The target was a cyclic nucleotide-binding domain-containing protein from Syntrophobacteraceae. Its site was a patch of strands and adjoining loops, where leucines, a valine and a cysteine lay among small polar residues and exposed backbone groups. The binder was a nanobody of 113 residues. Both chains are numbered sequentially, without an antibody numbering scheme. All structures and outcomes were computed, and none was checked by experiment.

Target sequence: MIHSEELRQSPFLADFTESDIAHLAQIALPTRWRPGEAIFSARSPAKYLYILKSGSILLCFPNGRSFVVREPGQLLGWSSLVSPFHYTATGLCLTESTLFQFPNSELYKLFQMDAGLGQRVMQKIAAIMQERKPYRTREIRA

Starting nanobody sequence: DVQLVESGGGLVQPGGSLRLSCAASESISGVIFMAWYRQGPGEQRELVAVILKNGTTYYADSVKGRFTISRDNAKNMVYLLMSNLRPEDTAVYYCNRENKPPWGQGTQVTVSS

Predicted structure:
Amino acid sequence: MIHSEELRQSPFLADFTESDIAHLAQIALPTRWRPGEAIFSARSPAKYLYILKSGSILLCFPNGRSFVVREPGQLLGWSSLVSPFHYTATGLCLTESTLFQFPNSELYKLFQMDAGLGQRVMQKIAAIMQERKPYRTREIRA
Amino acid sequence: DVQLVESGGGLVQPGGSLRLSCAASESISGVIFMAWYRQGPGEQRELVAVILKNGTTYYADSVKGRFTISRDNAKNMVYLLMSNLRPEDTAVYYCNRENKPPWGQGTQVTVSS
Repeated sequence: MIHSEELRQSPFLADFTESDIAHLAQIALPTRWRPGEAIFSARSPAKYLYILKSGSILLCFPNGRSFVVREPGQLLGWSSLVSPFHYTATGLCLTESTLFQFPNSELYKLFQMDAGLGQRVMQKIAAIMQERKPYRTREIRA
Repeated sequence: DVQLVESGGGLVQPGGSLRLSCAASESISGVIFMAWYRQGPGEQRELVAVILKNGTTYYADSVKGRFTISRDNAKNMVYLLMSNLRPEDTAVYYCNRENKPPWGQGTQVTVSS
């Protein structure tokens, strides 16, 4: 659905093979969001994983904390692949933003066909969770 | 369903001030963020200001330094203090919680010389 080269710049995918990137690119859907739109809501079922292409997204947590994601290639919505599969924050667009959207159902189909790719993706998510540990909750660590 | 009622709009000269109010029918103390949006004639609704549960605020560049959002959780009220108003601030102003329905009727602000 998008060209593989659009995903290659993501730090999340830096050590993935060209085959891995090509399979992810076939699932990815480009989406455009206006300032003030919520891309996903805290406590809602998490159906999508996102990679930021451009723009600025405010992650708003139930405890009142917030974090701005503005670097291209950053991952949003890892909760779509980790139990209990509910978003831990609301993602509010601060500026016009473009994100690559990955339906979790399509990702699971891909992982069933390629367990190695599934393990690599889940390892990256675990690293993101560890890296964001200072927020103290599993939802925030997403 | 929460109901949101905006008020405090009116006609004002450039450079003037208005204070908008938003009354919520349910508690807002647990709401992750409240926000003000506005919609000018023939335009799409745009974000003006955000206030999070812990009081942290964010503003659109066009209003930064002129507008102040606040919330009073005890009264279930959200406010927008607008100062140094300009003709381009003319719009219907809506408050909303977490960018979710329902939306209120809004309150009209008209800035004209």

In the starting model, CDR1 lay against target C60, P62 and L92, while CDR2 ran from the target's P62 loop to its L58 and V68. Framework residues and N99 of CDR3 met the target segment from R34 to A38. This nanobody served as the working design, the reference to which substitutions were applied.

The first design carried E98L in CDR3, where the glutamate only grazed target A38. Assessed against the target, the variant showed a predicted loss in affinity and was set aside. No reliable placement emerged. So faint a contact did not explain the result, though the glutamate may have supported the loop's shape.

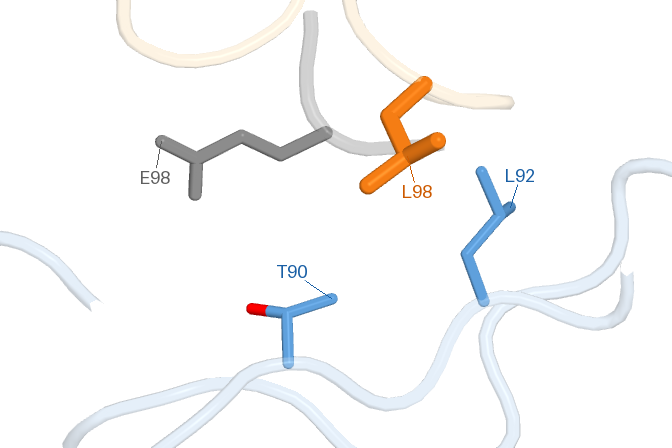
E98L near target T90 and L92, with the old side chain in gray, the new one in orange and target residues in blue. Here and below, any dashes link polar atoms that lie close in one sampled model; the description keeps to bonds found in a majority of the models.

Consider next L52F with N54F, both in CDR2. L52 had rested on target C60 and S66, and N54 had hydrogen-bonded to the backbone of target G64. The pair worsened predicted binding greatly and left the pose uncertain. Two added rings may have crowded this edge of the site, but neither could be blamed alone.

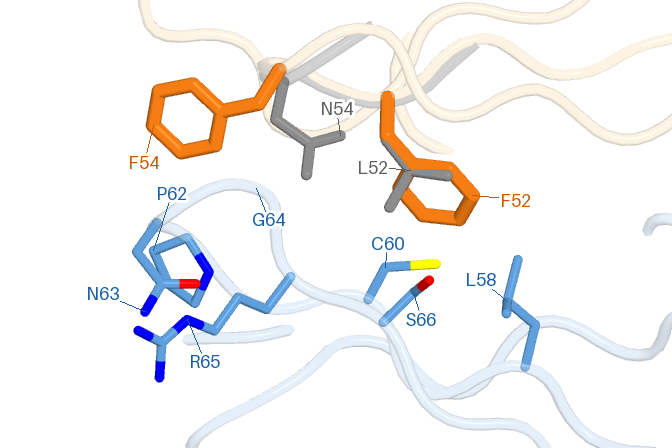
L52F and N54F laid onto the earlier pose, near target C60, G64 and S66.

Another design combined L52M with Y58H. Alongside the leucine's contacts with target C60 and S66, the tyrosine had covered target L58 and V68 and hydrogen-bonded to S66. The complex was predicted to bind far more tightly, and this became the working design. M52 kept the leucine's partners and reached target G64, while H58 retained L58 and the S66 bond but released V68. Elsewhere, binder V50 left target L92, and binder N99 lost its bond to the target's A38 backbone. A flexible chain and a smaller ring may have let CDR2 settle more comfortably, although their contributions could not be separated.

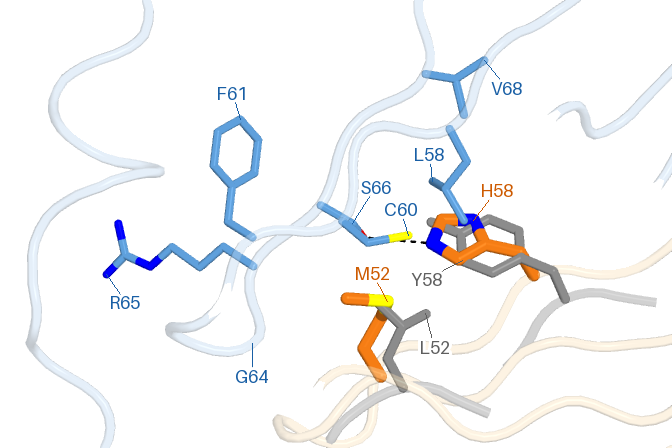
L52M and Y58H beside target L58, C60, G64, S66 and V68.

N99D changed a CDR3 asparagine that now lay against target A38 and L92. The modelled interaction suffered badly. The aspartate gained a hydrogen bond to the A38 backbone but lost L92, which binder V50 picked up, and binder K53 left target N63. A negative charge close to target E37 plausibly cost more than the bond returned.

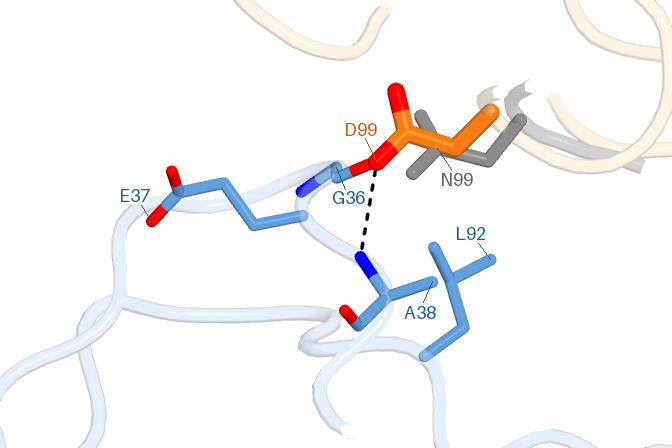
N99D beside target G36, E37, A38 and L92.

F33E replaced a CDR1 ring that sat on target C60, T90 and L92. This variant registered a large loss in computed affinity, with no dependable pose. A carboxylate is costly to strip of water, and this largely nonpolar patch probably offered little in exchange.

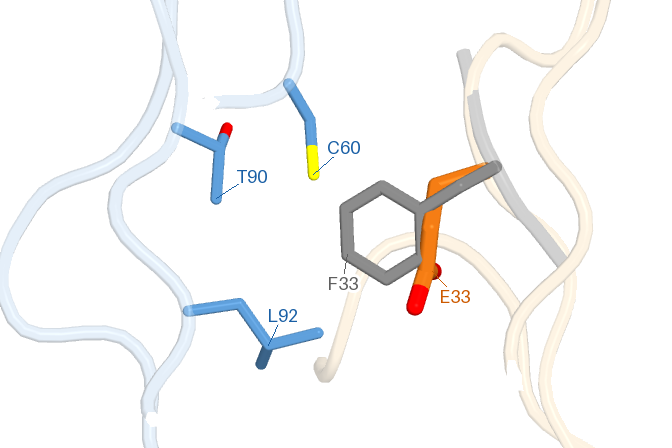
F33E laid onto the earlier pose, near target C60, T90 and L92.

Take F33I with H58Y, which altered the same ring and the histidine touching target L58 and S66. Together they sharply weakened predicted binding, and the nanobody could not be placed with confidence. Isoleucine may have covered the phenylalanine's patch poorly, but the restored tyrosine could also have contributed.

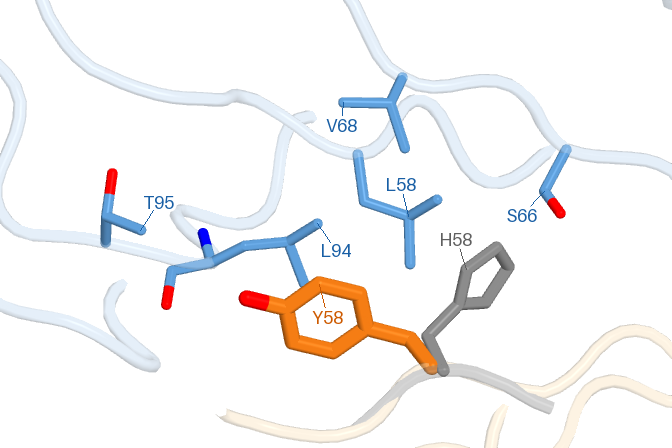
The H58Y substitution laid onto the earlier pose, near target L58, S66 and V68.

T56V exchanged a hydroxyl for a methyl group at a CDR2 position that merely brushed target S66. The complex was expected to bind far less tightly than that of the working design. Valine made the same marginal contact, so the interface offered no explanation. The hydroxyl may have mattered to the loop's own structure or hydration.

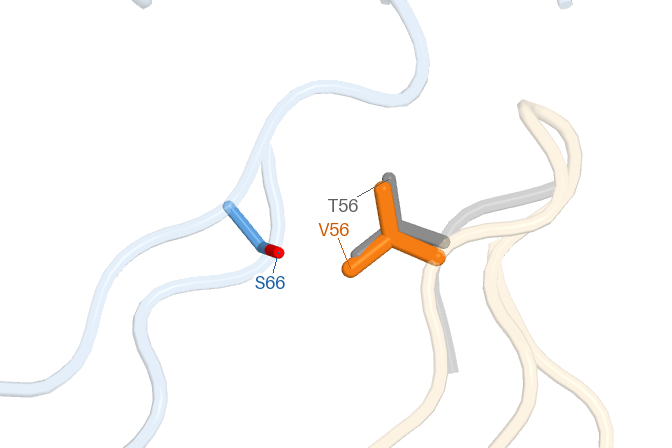
T56V next to target S66.

N54G removed the side chain of the asparagine that lay against target G64 and bonded to its backbone. The predicted interaction benefited, and the substitution joined the working design. Glycine scarcely touched G64, so added contact was not the cause. It can adopt backbone angles that strain other residues, and may have eased the CDR2 turn.

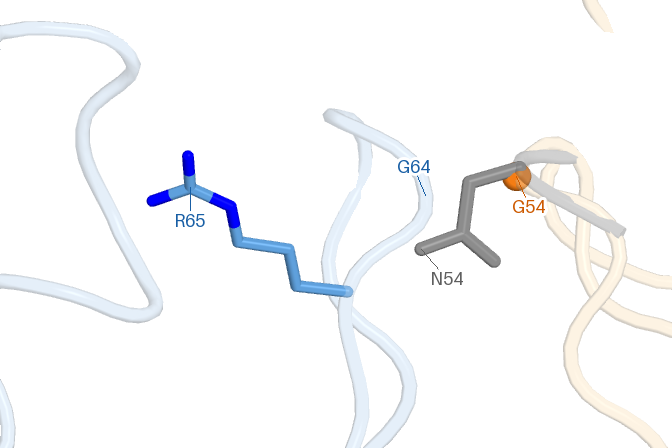
N54G near target G64 and R65.

F33W was then paired with K53R. The phenylalanine had covered target C60, T90 and L92, while the CDR2 lysine had touched target N63 and G64 and hydrogen-bonded to the P62 backbone. The variant showed a steep fall in predicted affinity and yielded no trustworthy pose. Both substitutions preserved chemical character while adding bulk, and either might have exceeded the available room.

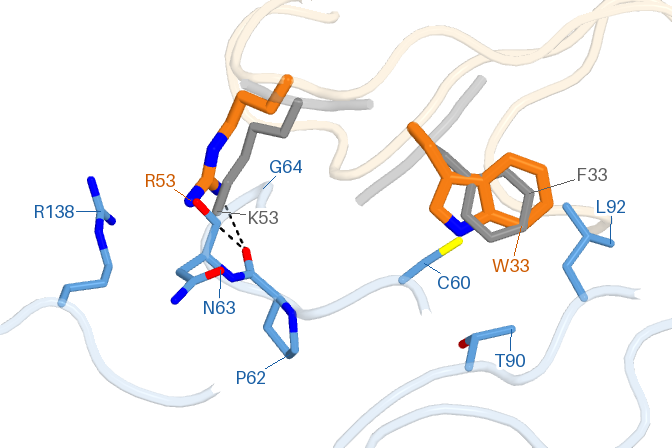
F33W and K53R among target C60, P62, N63, G64, T90 and L92.

Consider I32N, at the CDR1 residue resting on target C60 and P62. It made computed binding much worse. The asparagine stayed against P62 and formed hydrogen bonds to the backbone of target C60 and F61, and binder N99 gained contact with target L92. The new bonds apparently could not repay the burial of an amide and the loss of nonpolar cover over C60.

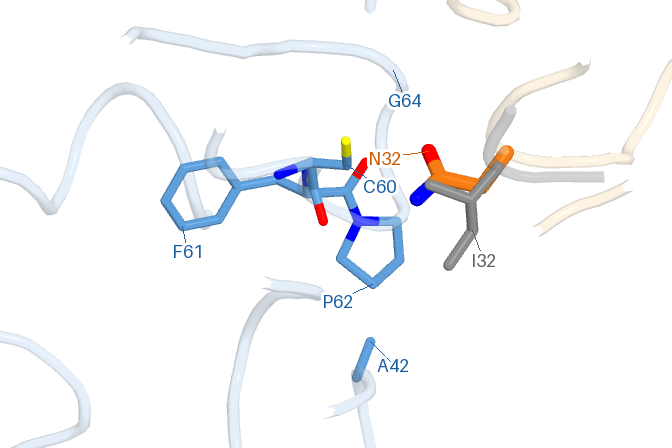
I32N beside target C60, F61 and P62.

H58V replaced the histidine that lay on target L58 and bonded to S66. The resulting complex was predicted to be far weaker. Valine touched target L58 and L94 but could form no side-chain hydrogen bond. The flat, polar ring perhaps suited this border between leucines and serine better than a short hydrocarbon branch, though the importance of the bond itself was unclear.

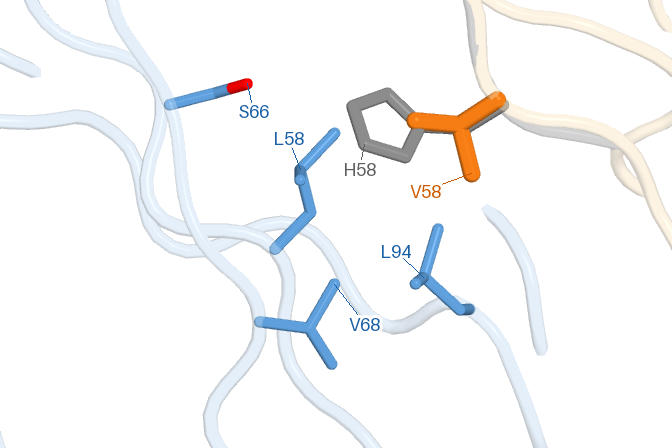
H58V among target L58, S66, V68 and L94.

M52I came with G54N. The methionine had spanned target C60, G64 and S66, and the glycine had only skimmed G64. The interaction suffered heavily in the prediction. I52 kept C60 and G64 but left S66, and N54 regained its bond to the G64 backbone. Binder H58 traded its S66 bond for contact with target L94, amid smaller shifts elsewhere. Since asparagine had already compared poorly with glycine, its return was a plausible contributor, and the isoleucine's effect remained unknown.

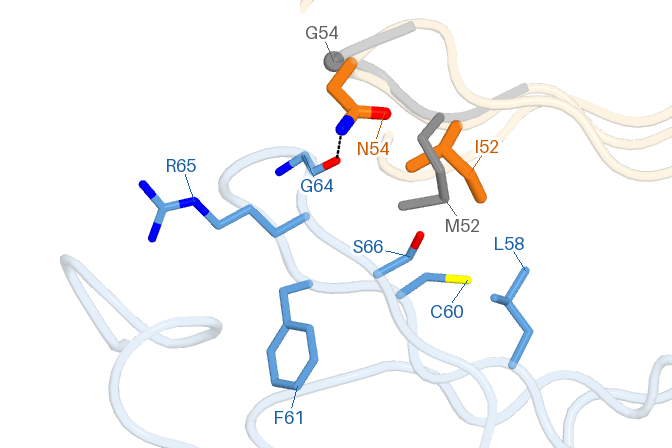
M52I and G54N beside target C60, G64 and S66.

I32V and H58F together shortened the side chain on target C60 and P62 and removed the polarity of the ring on target L58 and S66. The variant showed a large predicted loss in affinity. The nanobody docked differently, with V32 on target P35 and L94, and F58 on target C60, F61 and T90. These conservative-looking changes seemed to have undermined the original fit, though their shares were unresolved.

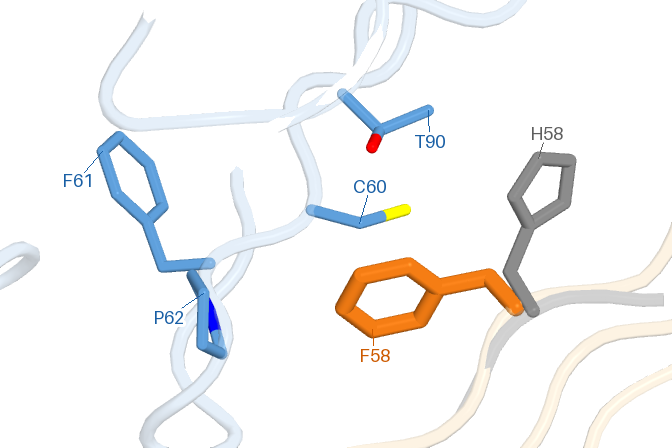
The H58F substitution near target C60, F61 and T90, with the old binder laid onto the new pose.

Take F33L with M52T, at two positions that shared target C60, the first also touching T90 and L92 and the second G64 and S66. The pair worsened modelled binding severely. The pose again changed, placing L33 on target L94 and T52 on target G36. Reducing both side chains at once may have left too little nonpolar surface to hold the nanobody in register.

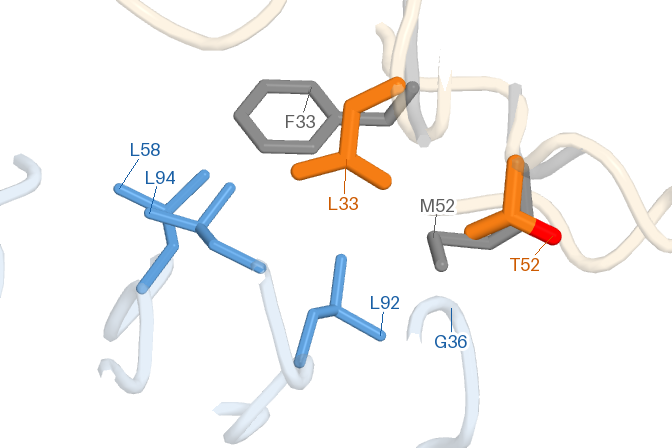
F33L and M52T near target G36, L58, L92 and L94, with the old binder laid onto the new pose.

F33M altered only the ring over target C60, T90 and L92. The complex was computed to bind far less tightly, and no convincing pose was found. Because methionine is nonpolar and similar in size, the result suggested that the phenyl ring's flat, rigid shape mattered as well as its hydrophobicity.

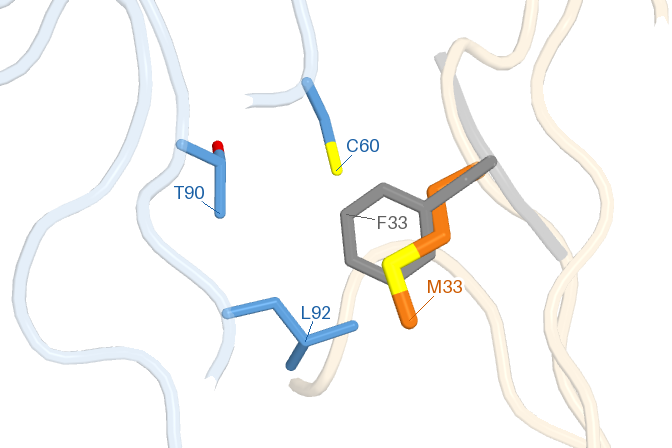
F33M laid onto the earlier pose, near target C60, T90 and L92.

M52V shortened the side chain spanning target C60, G64 and S66. The predicted interaction benefited, and the variant became the working design. Valine touched only S66, but its neighbours rearranged. Binder V50 regained target L92, and binder G54 formed a backbone-to-backbone hydrogen bond with target G64. Binder H58 reached target L94 and gave up its S66 bond, while binder F33 left target C60. The compact side chain probably allowed CDR2 to seat better as a whole.

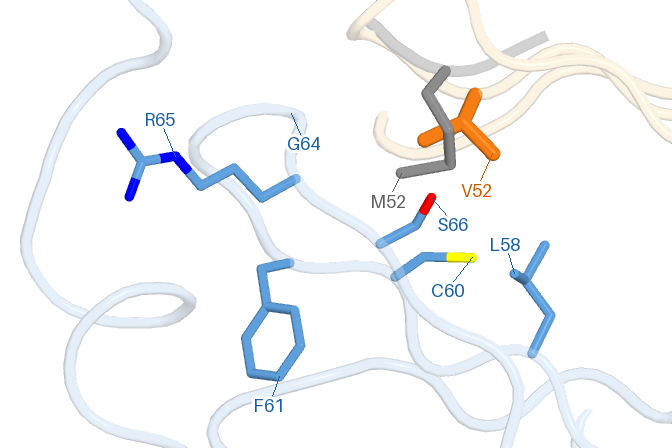
M52V beside target C60, G64 and S66.

This was the best design overall. It differed from the start by L52V, N54G and Y58H, all in CDR2, and had a confidently modelled interface and far better predicted binding.

Final nanobody sequence: DVQLVESGGGLVQPGGSLRLSCAASESISGVIFMAWYRQGPGEQRELVAVIVKGGTTHYADSVKGRFTISRDNAKNMVYLLMSNLRPEDTAVYYCNRENKPPWGQGTQVTVSS

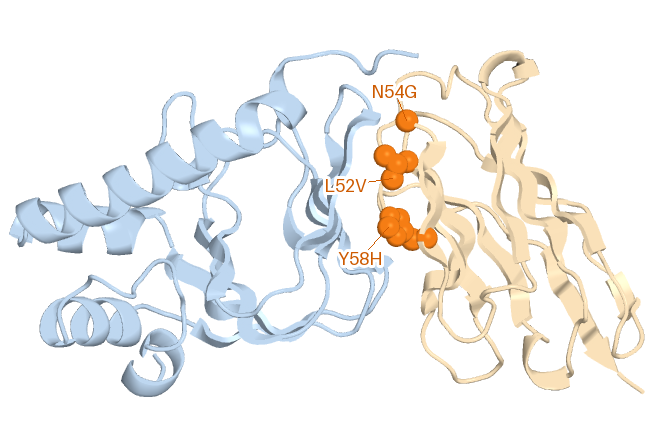
The final complex, with the target in pale blue, the binder in pale orange and side chains differing from the start as orange spheres.

For this target, the predictions favored a nonpolar CDR1 anchor, with isoleucine at binder position 32 over target C60 and P62, and phenylalanine at 33 over target T90 and L92. Every design that replaced either fared much worse. In CDR2 they favored a compact valine at 52 beside target S66, glycine at 54 against the target's G64 backbone, threonine at 56, and histidine at 58 against target L58 and L94, even without its hydrogen bond. In CDR3 they preferred glutamate to leucine at 98, and a neutral asparagine at 99, which bonded to the backbone of target G36 and A38.

Binder K53 held the target's P62 backbone, V50 covered target L92, and framework residues Y37, Q44, R45 and L47 lay along target R34 to G36, although none of these was varied alone. The predictions argued against polar groups in the anchor, a negative charge near target E37, and paired bulky rings at binder positions 52 and 54. They rewarded overall fit more consistently than added side-chain hydrogen bonds.